The target was a DUF4258 domain-containing protein from the Microgenomates group.

Target sequence: MIKKNMKAIYTNHAEKKLNLLKLSKIKVNKKIIEKIISNPLHKDTVSDYPKIIASGILDKNHIIRIVYKIENDIITVITCYPAQKGRYFI

Starting binder sequence: MKKYTKVIVKVDGKELKADAPNLFVEINDNGVLEVIIDYPSDDRSYGYDGSVLLKLDPKKEEQIVTTEDGKFFVKLTKHKDYLEIDIEKIN

Predicted complex (target, then binder):
């Protein structure tokens, strides 16, 4: 369960992914990532157990899916990837 | 362009699974074909090895794209109802 004041850290892969997405038209930053983790549109705790996949809306046509885990009350963001709306659980 | 019915992406002759999180393909509002690929890695669920963004001209059948991860030769083949993208890492 996500506590509102949990600290988030990012793997090297997640950092590289965020920098790569800055170069695309898909605007994602850490503030957006952490907001979605706190209040996701959809949360998948099964498919990639023990990793959690949170999904949230980025814009009119896109969602972002965030893969993370929780250990010792610390959120570790492993990766994120954009998708067109309607591809996953919306 | 709007939607492709289907997009097939091959990297060094190996087809990537289109339904996995390792592939994102879209023509953006500026007319640039963006391909985001997460290569297989030591991430046990999806095998992420890294990420690459290719910004392609959808009008060029063959093009060379330079990224921070290297140079890529890209061939676009437009079929009647799907787009084929063949990517070869140079170097």

All structures and effects described here were predicted by computation and judged at the binding interface, not measured.

The first candidate introduced E26K into the starting binder, which served as the template, the best design so far. E26, on the binder's second strand, lay against target H62 and hydrogen-bonded to it and to Q84. Predicted affinity was lower, and no reliable binding pose emerged. Lysine reverses the charge and cannot accept hydrogen bonds, which probably suited this lysine-rich target poorly.

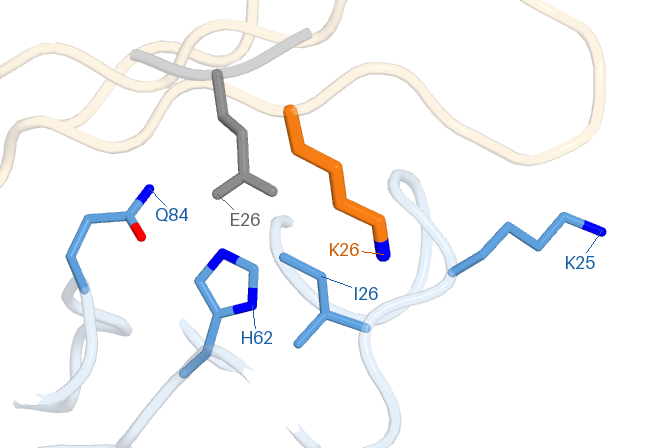
Binder mutation E26K near target K25, I26, H62 and Q84, with the old side chain in gray, the new one in orange and target residues in blue. Throughout, dashed lines are the polar contacts of just the one model drawn; the description keeps to bonds found in a majority of the models.

D19E+E26Q+S45K combined an amide at position 26 with two loop mutations. Binder D19 had a backbone hydrogen bond with target R87, and S45 grazed target K51. Predicted affinity was essentially unchanged, and the template stayed. In a shifted pose, Q26 bonded to the backbone of target S24, E19 had no steady partner and K45 remained peripheral. New contacts between the binder's N-terminus and target R87, F89 and I90 may have offset lost backbone bonds to R87.

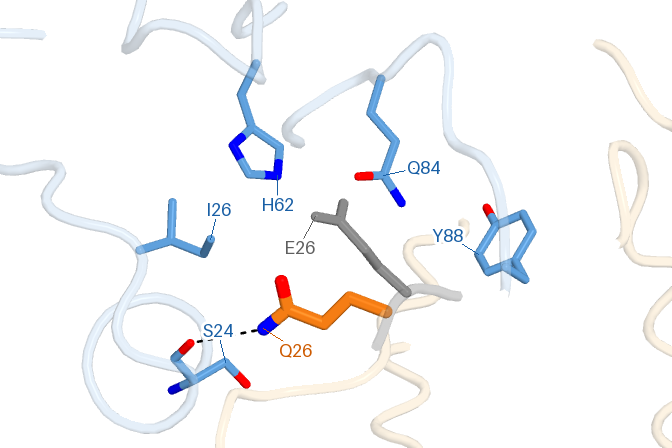
Binder mutation E26Q among target S24, I26, H62, Q84 and Y88.

In F24D+N28H+K55S, all the mutations fell on strands. Binder F24 had nestled among target I26, H62, P82, A83 and Q84, N28 rested on K25, and K55 hydrogen-bonded to the backbone of L23. The modelled interaction got weaker, leaving no dependable pose. Putting a small, charged aspartate in a largely nonpolar site was a plausible cause, though the other mutations could have contributed.

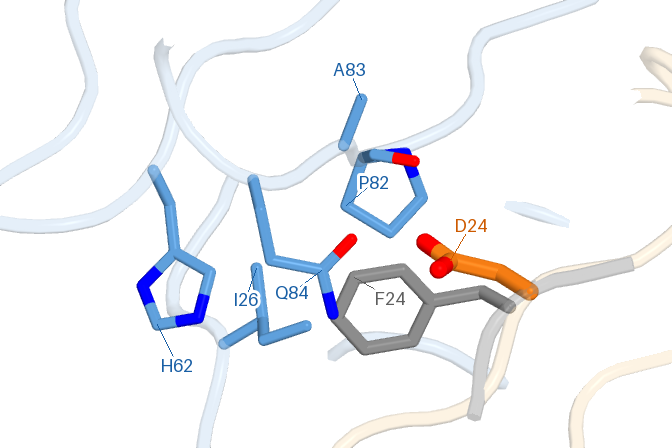
Binder mutation F24D, overlaid on the template's pose, with target I26, H62, P82, A83 and Q84.

The next candidate was D19G+E26S+N30G+L53I. Besides the partners of D19 and E26, it involved target K25, which binder N30 brushed, and the helical residues L20, L23 and S24, against which L53 packed from the fourth strand. Predicted affinity was far lower, and the binder could not be placed with confidence. Serine may have been too short to reach target H62, while isoleucine's branch near the backbone may have fitted the helix poorly.

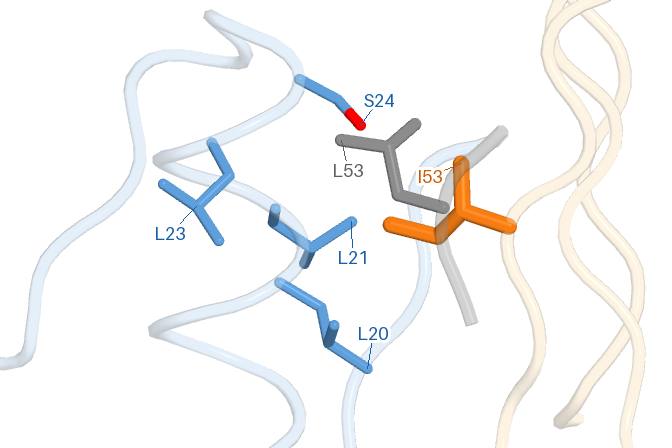
Binder mutation L53I beside target L20, L21, L23 and S24.

P21L+N30D+R44V+L53Q also changed L53, along with three binder loop residues. P21 had rested on target Y81, whereas N30 and R44 only skimmed K25 and K51, respectively. The modelled interaction became much weaker, with no credible pose. A polar glutamine facing the target's leucines would be expected to sacrifice hydrophobic packing, although its effect was not isolated.

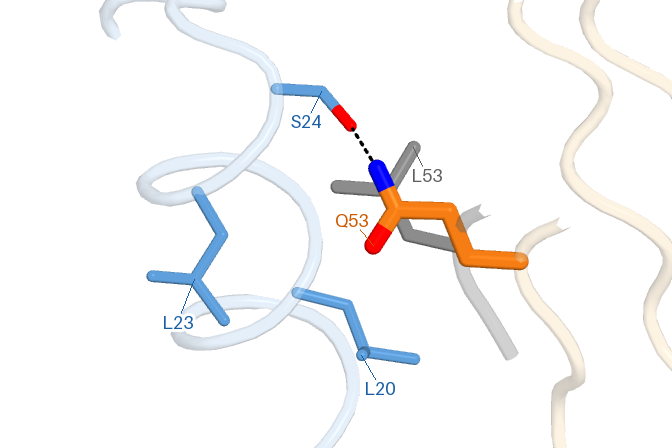
Binder mutation L53Q beside target L20, L23 and S24.

F24D+E34L+D43N again put aspartate in the aromatic site. On the binder's third strand, E34 had touched target S24 and hydrogen-bonded to the backbone of K25, while D43 had no lasting contact. Predicted affinity was much lower, and the pose was unresolved. Losing both the ring and a hydrogen-bonding side chain could account for this.

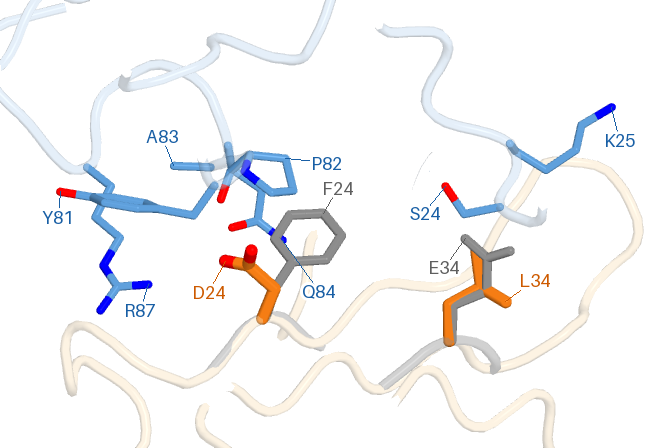
Binder mutations F24D+E34L, overlaid on the template's pose, with target S24, K25, Y81, P82, A83, Q84 and R87.

T5D+I27L+E34N paired a shorter polar residue at position 34 with mutations at two binder positions that had no steady target contact. The modelled interaction got stronger, and this candidate became the template. N34 touched target S24 and bonded to its backbone, L27 reached I90, and D5 lay loosely by R87, Y88 and F89. As the pose shifted, binder D19 gained a salt bridge with target R65 and P21 a backbone hydrogen bond with K17, although A20 lost its bond to R87. The benefit may have come from this broader reseating.

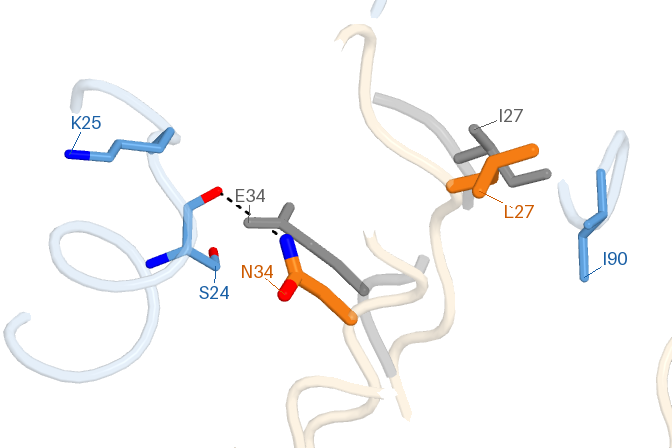
Binder mutations E34N+I27L with target S24, K25 and I90.

On the new template, A20P+E26D+N34L altered a loop alanine that grazed target Y81, the glutamate bonded to H62 and Q84, and the asparagine bonded to S24. Predicted affinity was lower, and no trustworthy pose was found. Aspartate kept the charge but shortened the reach, and leucine offered no side-chain hydrogen bond, so either might have loosened the polar attachment.

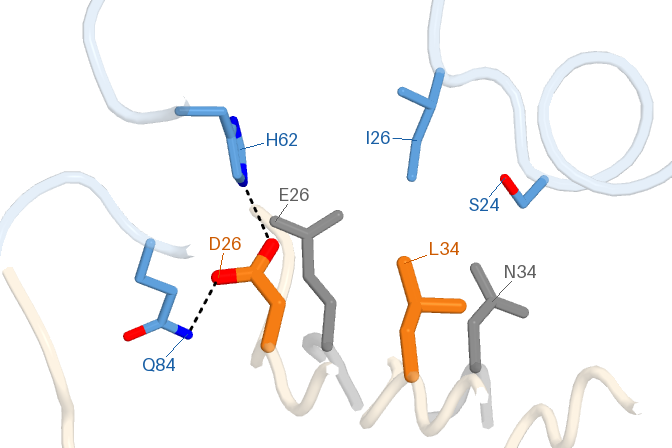
Binder mutations E26D+N34L near target S24, I26, H62 and Q84.

F24M+Y46R+K55F followed. Binder F24 now packed against target I26 and P82, Y46 lay at the fringe of T11, N12 and H13, and K55 still bonded to the L23 backbone. The modelled interaction was far weaker and its geometry uncertain. Methionine is nonpolar but lacks a rigid, flat face, and phenylalanine cannot donate lysine's hydrogen bond; both losses may have mattered.

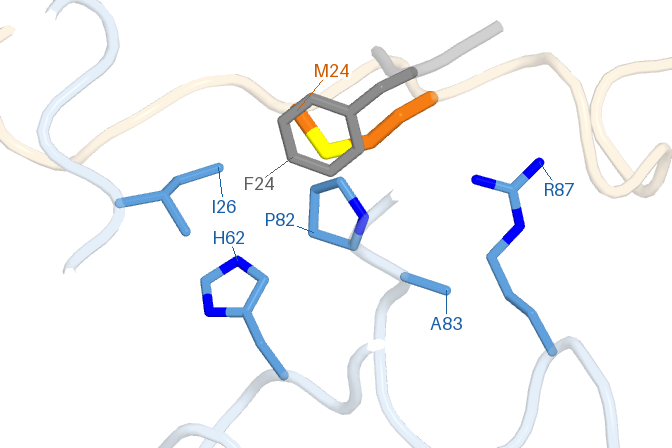
Binder mutation F24M among target I26, H62, P82, A83 and R87.

D5S+V7Y+I36Y enlarged two nonpolar strand residues and neutralized the peripheral D5. Binder V7 had packed against target Y88 and I90, and I36 against the helical K17, L20 and L21. The candidate had much lower predicted affinity and no well-defined pose. Tyrosines were perhaps too bulky for spaces that compact, branched side chains already filled.

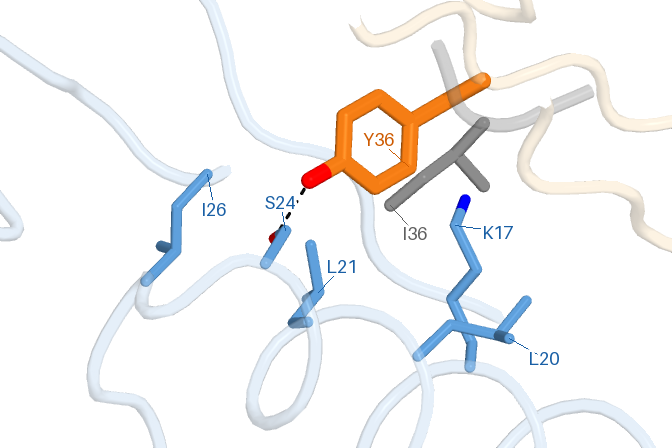
Binder mutation I36Y facing target K17, L20, L21, S24 and I26.

P21E, alone, replaced the binder proline that rested on target Y81 and had a backbone hydrogen bond with K17. Predicted affinity was higher, and the mutation was carried forward. E21 kept the Y81 contact without the hydrogen bond. In a shifted pose, binder A20 settled against Y81 and D38 against K17, while the R65 salt bridge and the packing of L27 and L33 on target I90 disappeared. These exchanges did not clearly explain the gain, though a freer loop or added negative charge may have helped.

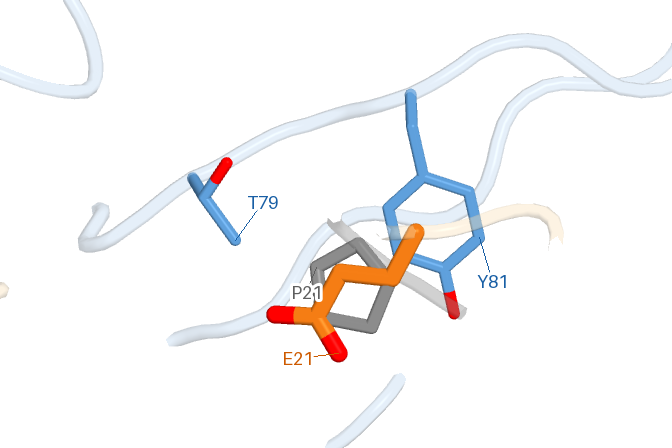
Binder mutation P21E beside target T79 and Y81.

Another single mutation, K3E, reversed the charge of an N-terminal binder residue with no steady partner. The modelled interaction remained about as strong, so the template was retained. E3 and M1 packed against target F89, and binder K2 and Y4 formed backbone hydrogen bonds with I90 and Y88. Ordering flexible chain ends carries a cost, which may be why the extra contacts brought no clear benefit.

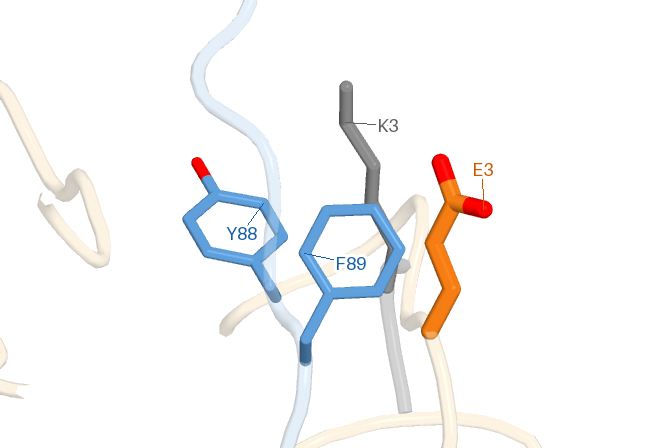
Binder mutation K3E near target Y88 and F89.

F24L+D38V+K55L placed aliphatic side chains at the binder's ring contact with target I26 and P82, its salt bridge with K17 and its hydrogen bond to L23. Predicted affinity was far lower, with no convincing pose. Nonpolar bulk presumably could not replace the charge pairing and hydrogen bonding, and leucine offered less surface than phenylalanine.

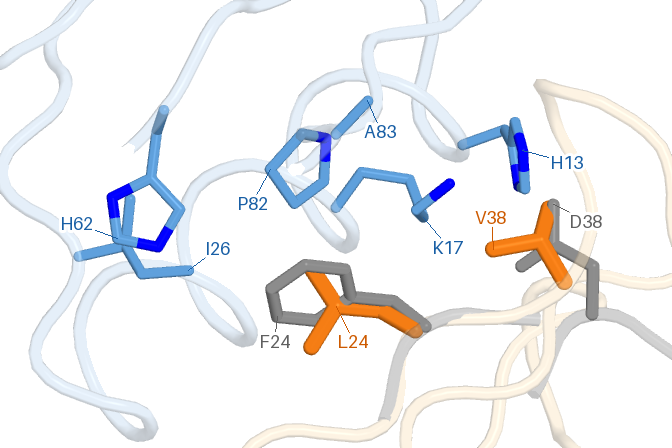
Binder mutations F24L+D38V, overlaid on the template's pose, with target H13, K17, I26, H62, P82 and A83.

M1G+K3E+S51P changed two unengaged N-terminal residues and a binder loop serine that had a backbone hydrogen bond with target K16. The modelled interaction grew stronger, making this the template. P51 kept that bond and packed against H13, K16, K17 and L20 of the target helix. With the pose shifted, E3 formed a salt bridge with target R87, G1 made only slight contact, and the backbone bonds of binder K2 and Y4 returned. Since K3E alone had been neutral, the proline's fit was a likely contributor, though it was not tested separately.

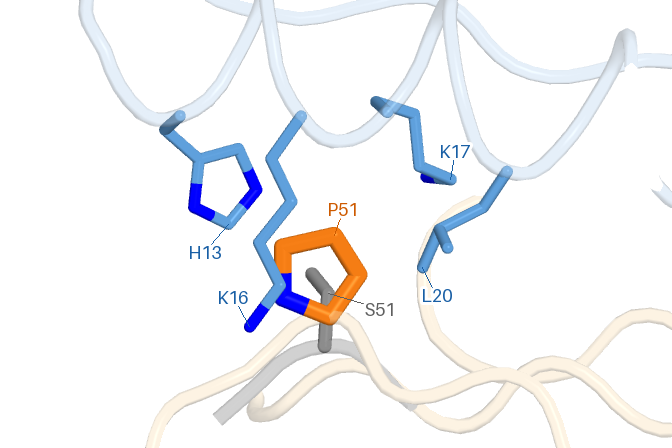
Binder mutation S51P against target H13, K16, K17 and L20.

The candidate E26Q+N28D+N30D removed one acid and added two. Binder E26 had been touching and hydrogen-bonding to target H62, N28 brushed K25, and N30 had no consistent contact. Predicted affinity was lower. D28 packed against target K25 and D30 formed a salt bridge with it, but Q26 only grazed I26 and H62, and the binder's N-terminal backbone bonds were lost. The new charge pairing apparently did not cover those losses.

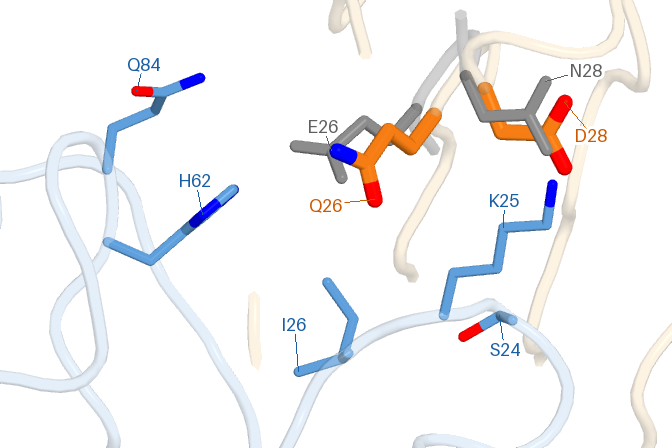
Binder mutations E26Q+N28D near target S24, K25, I26, H62 and Q84.

Y4H+D5Y+L53V+E68L spanned several sites. Binder Y4 had paired with the backbone of target Y88 and packed on I90, D5 skimmed G86 through Y88, L53 lay against L20 and L23, and E68 formed a salt bridge with K16. The modelled interaction got much weaker, and no pose could be trusted. Shortening the leucine and removing two acids were plausible causes that could not be separated.

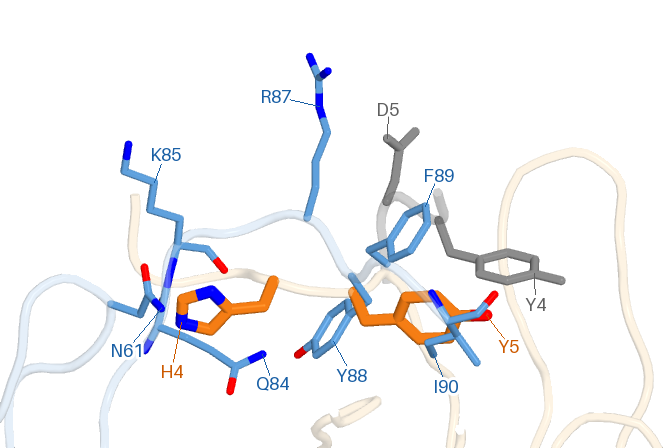
Binder mutations Y4H+D5Y, overlaid on the template's pose, with target N61, Q84, K85, R87, Y88, F89 and I90.

E26Q was then made by itself, exchanging the carboxylate bonded to target H62 for an amide of similar size. Predicted affinity was far lower. Q26 only brushed target S24 and I26, the pose moved, and the binder lost its R87 salt bridge and N-terminal backbone bonds. The glutamate thus appeared to anchor this template's pose. The milder outcomes of earlier candidates containing E26Q suggested that accompanying mutations, or a different template, could cushion its loss.

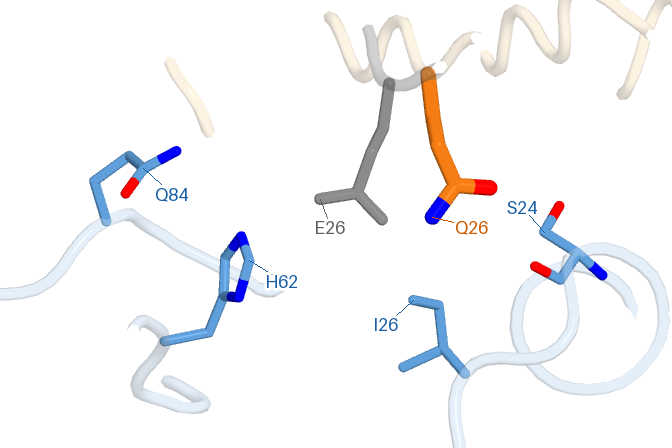
Binder mutation E26Q with target S24, I26, H62 and Q84.

In A20P+L27Y+N28D+V52F, the original binder residues had packed against target Y81 (A20) and against F89 and I90 (L27), or lightly touched K25 (N28) and L20 (V52). The modelled interaction got stronger, and the mutations were kept. P20 spread across target Y81, A83, R87 and Y88, and D28 packed against K25. Y27 had no steady contact, F52 remained marginal, and the R87 salt bridge and N-terminal backbone bonds were lost. The proline's broader packing and the acid beside a lysine may have outweighed these losses. Both had appeared in candidates with lower predicted affinity, but alongside mutations of E26.

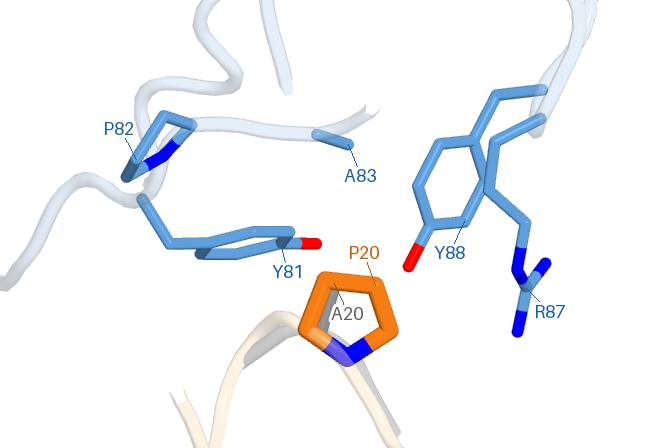
Binder mutation A20P among target Y81, P82, A83, R87 and Y88.

That candidate was the best overall, with a confidently modelled interface and far higher predicted affinity than the starting binder. Relative to the start, it carried M1G+K3E+T5D+A20P+P21E+I27Y+N28D+E34N+S51P+V52F.

Final binder sequence: GKEYDKVIVKVDGKELKADPENLFVEYDDNGVLNVIIDYPSDDRSYGYDGPFLLKLDPKKEEQIVTTEDGKFFVKLTKHKDYLEIDIEKIN

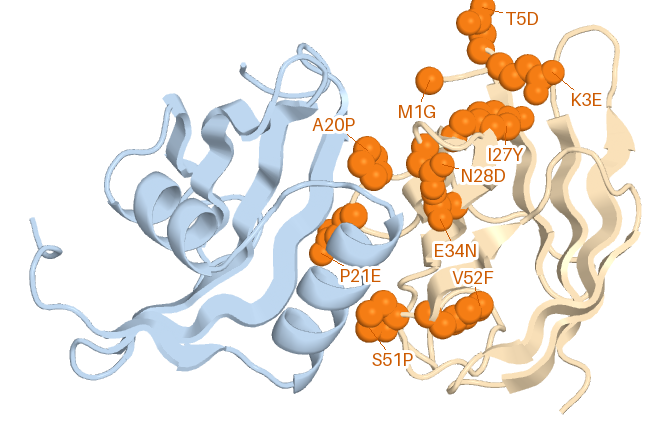
The final complex, with the target in pale blue, the binder in pale orange and side chains that differ from the start as orange spheres.

The predictions favored a binder that covered the target's nonpolar patches with closely fitted side chains: an aromatic F24 against target I26 and P82, and aliphatic I36 and L53 against the helix bearing L20, L21 and L23. Loop prolines extended this packing, P51 on the helix and P20 around target Y81, which E21 also touched. Among polar contacts, the evidence was clearest for a glutamate at binder position 26, bonded to target H62. The preferred design also set acidic D28, D38 and D69 beside target K25, K17 and K16, respectively, with a small polar N34 at S24 and K55 donating a hydrogen bond to the L23 backbone.

The predictions argued against neutralizing or reversing the charge of E26. Less directly, since these mutations came in combinations, they disfavored shortening E26, removing the ring at 24, enlarging I36, replacing L53, and putting nonpolar residues at 34, 38 or 55. Contacts with the target's C-terminal tail came and went, and appeared less important than the fit at the helix, H62 and the Y81–P82 strand.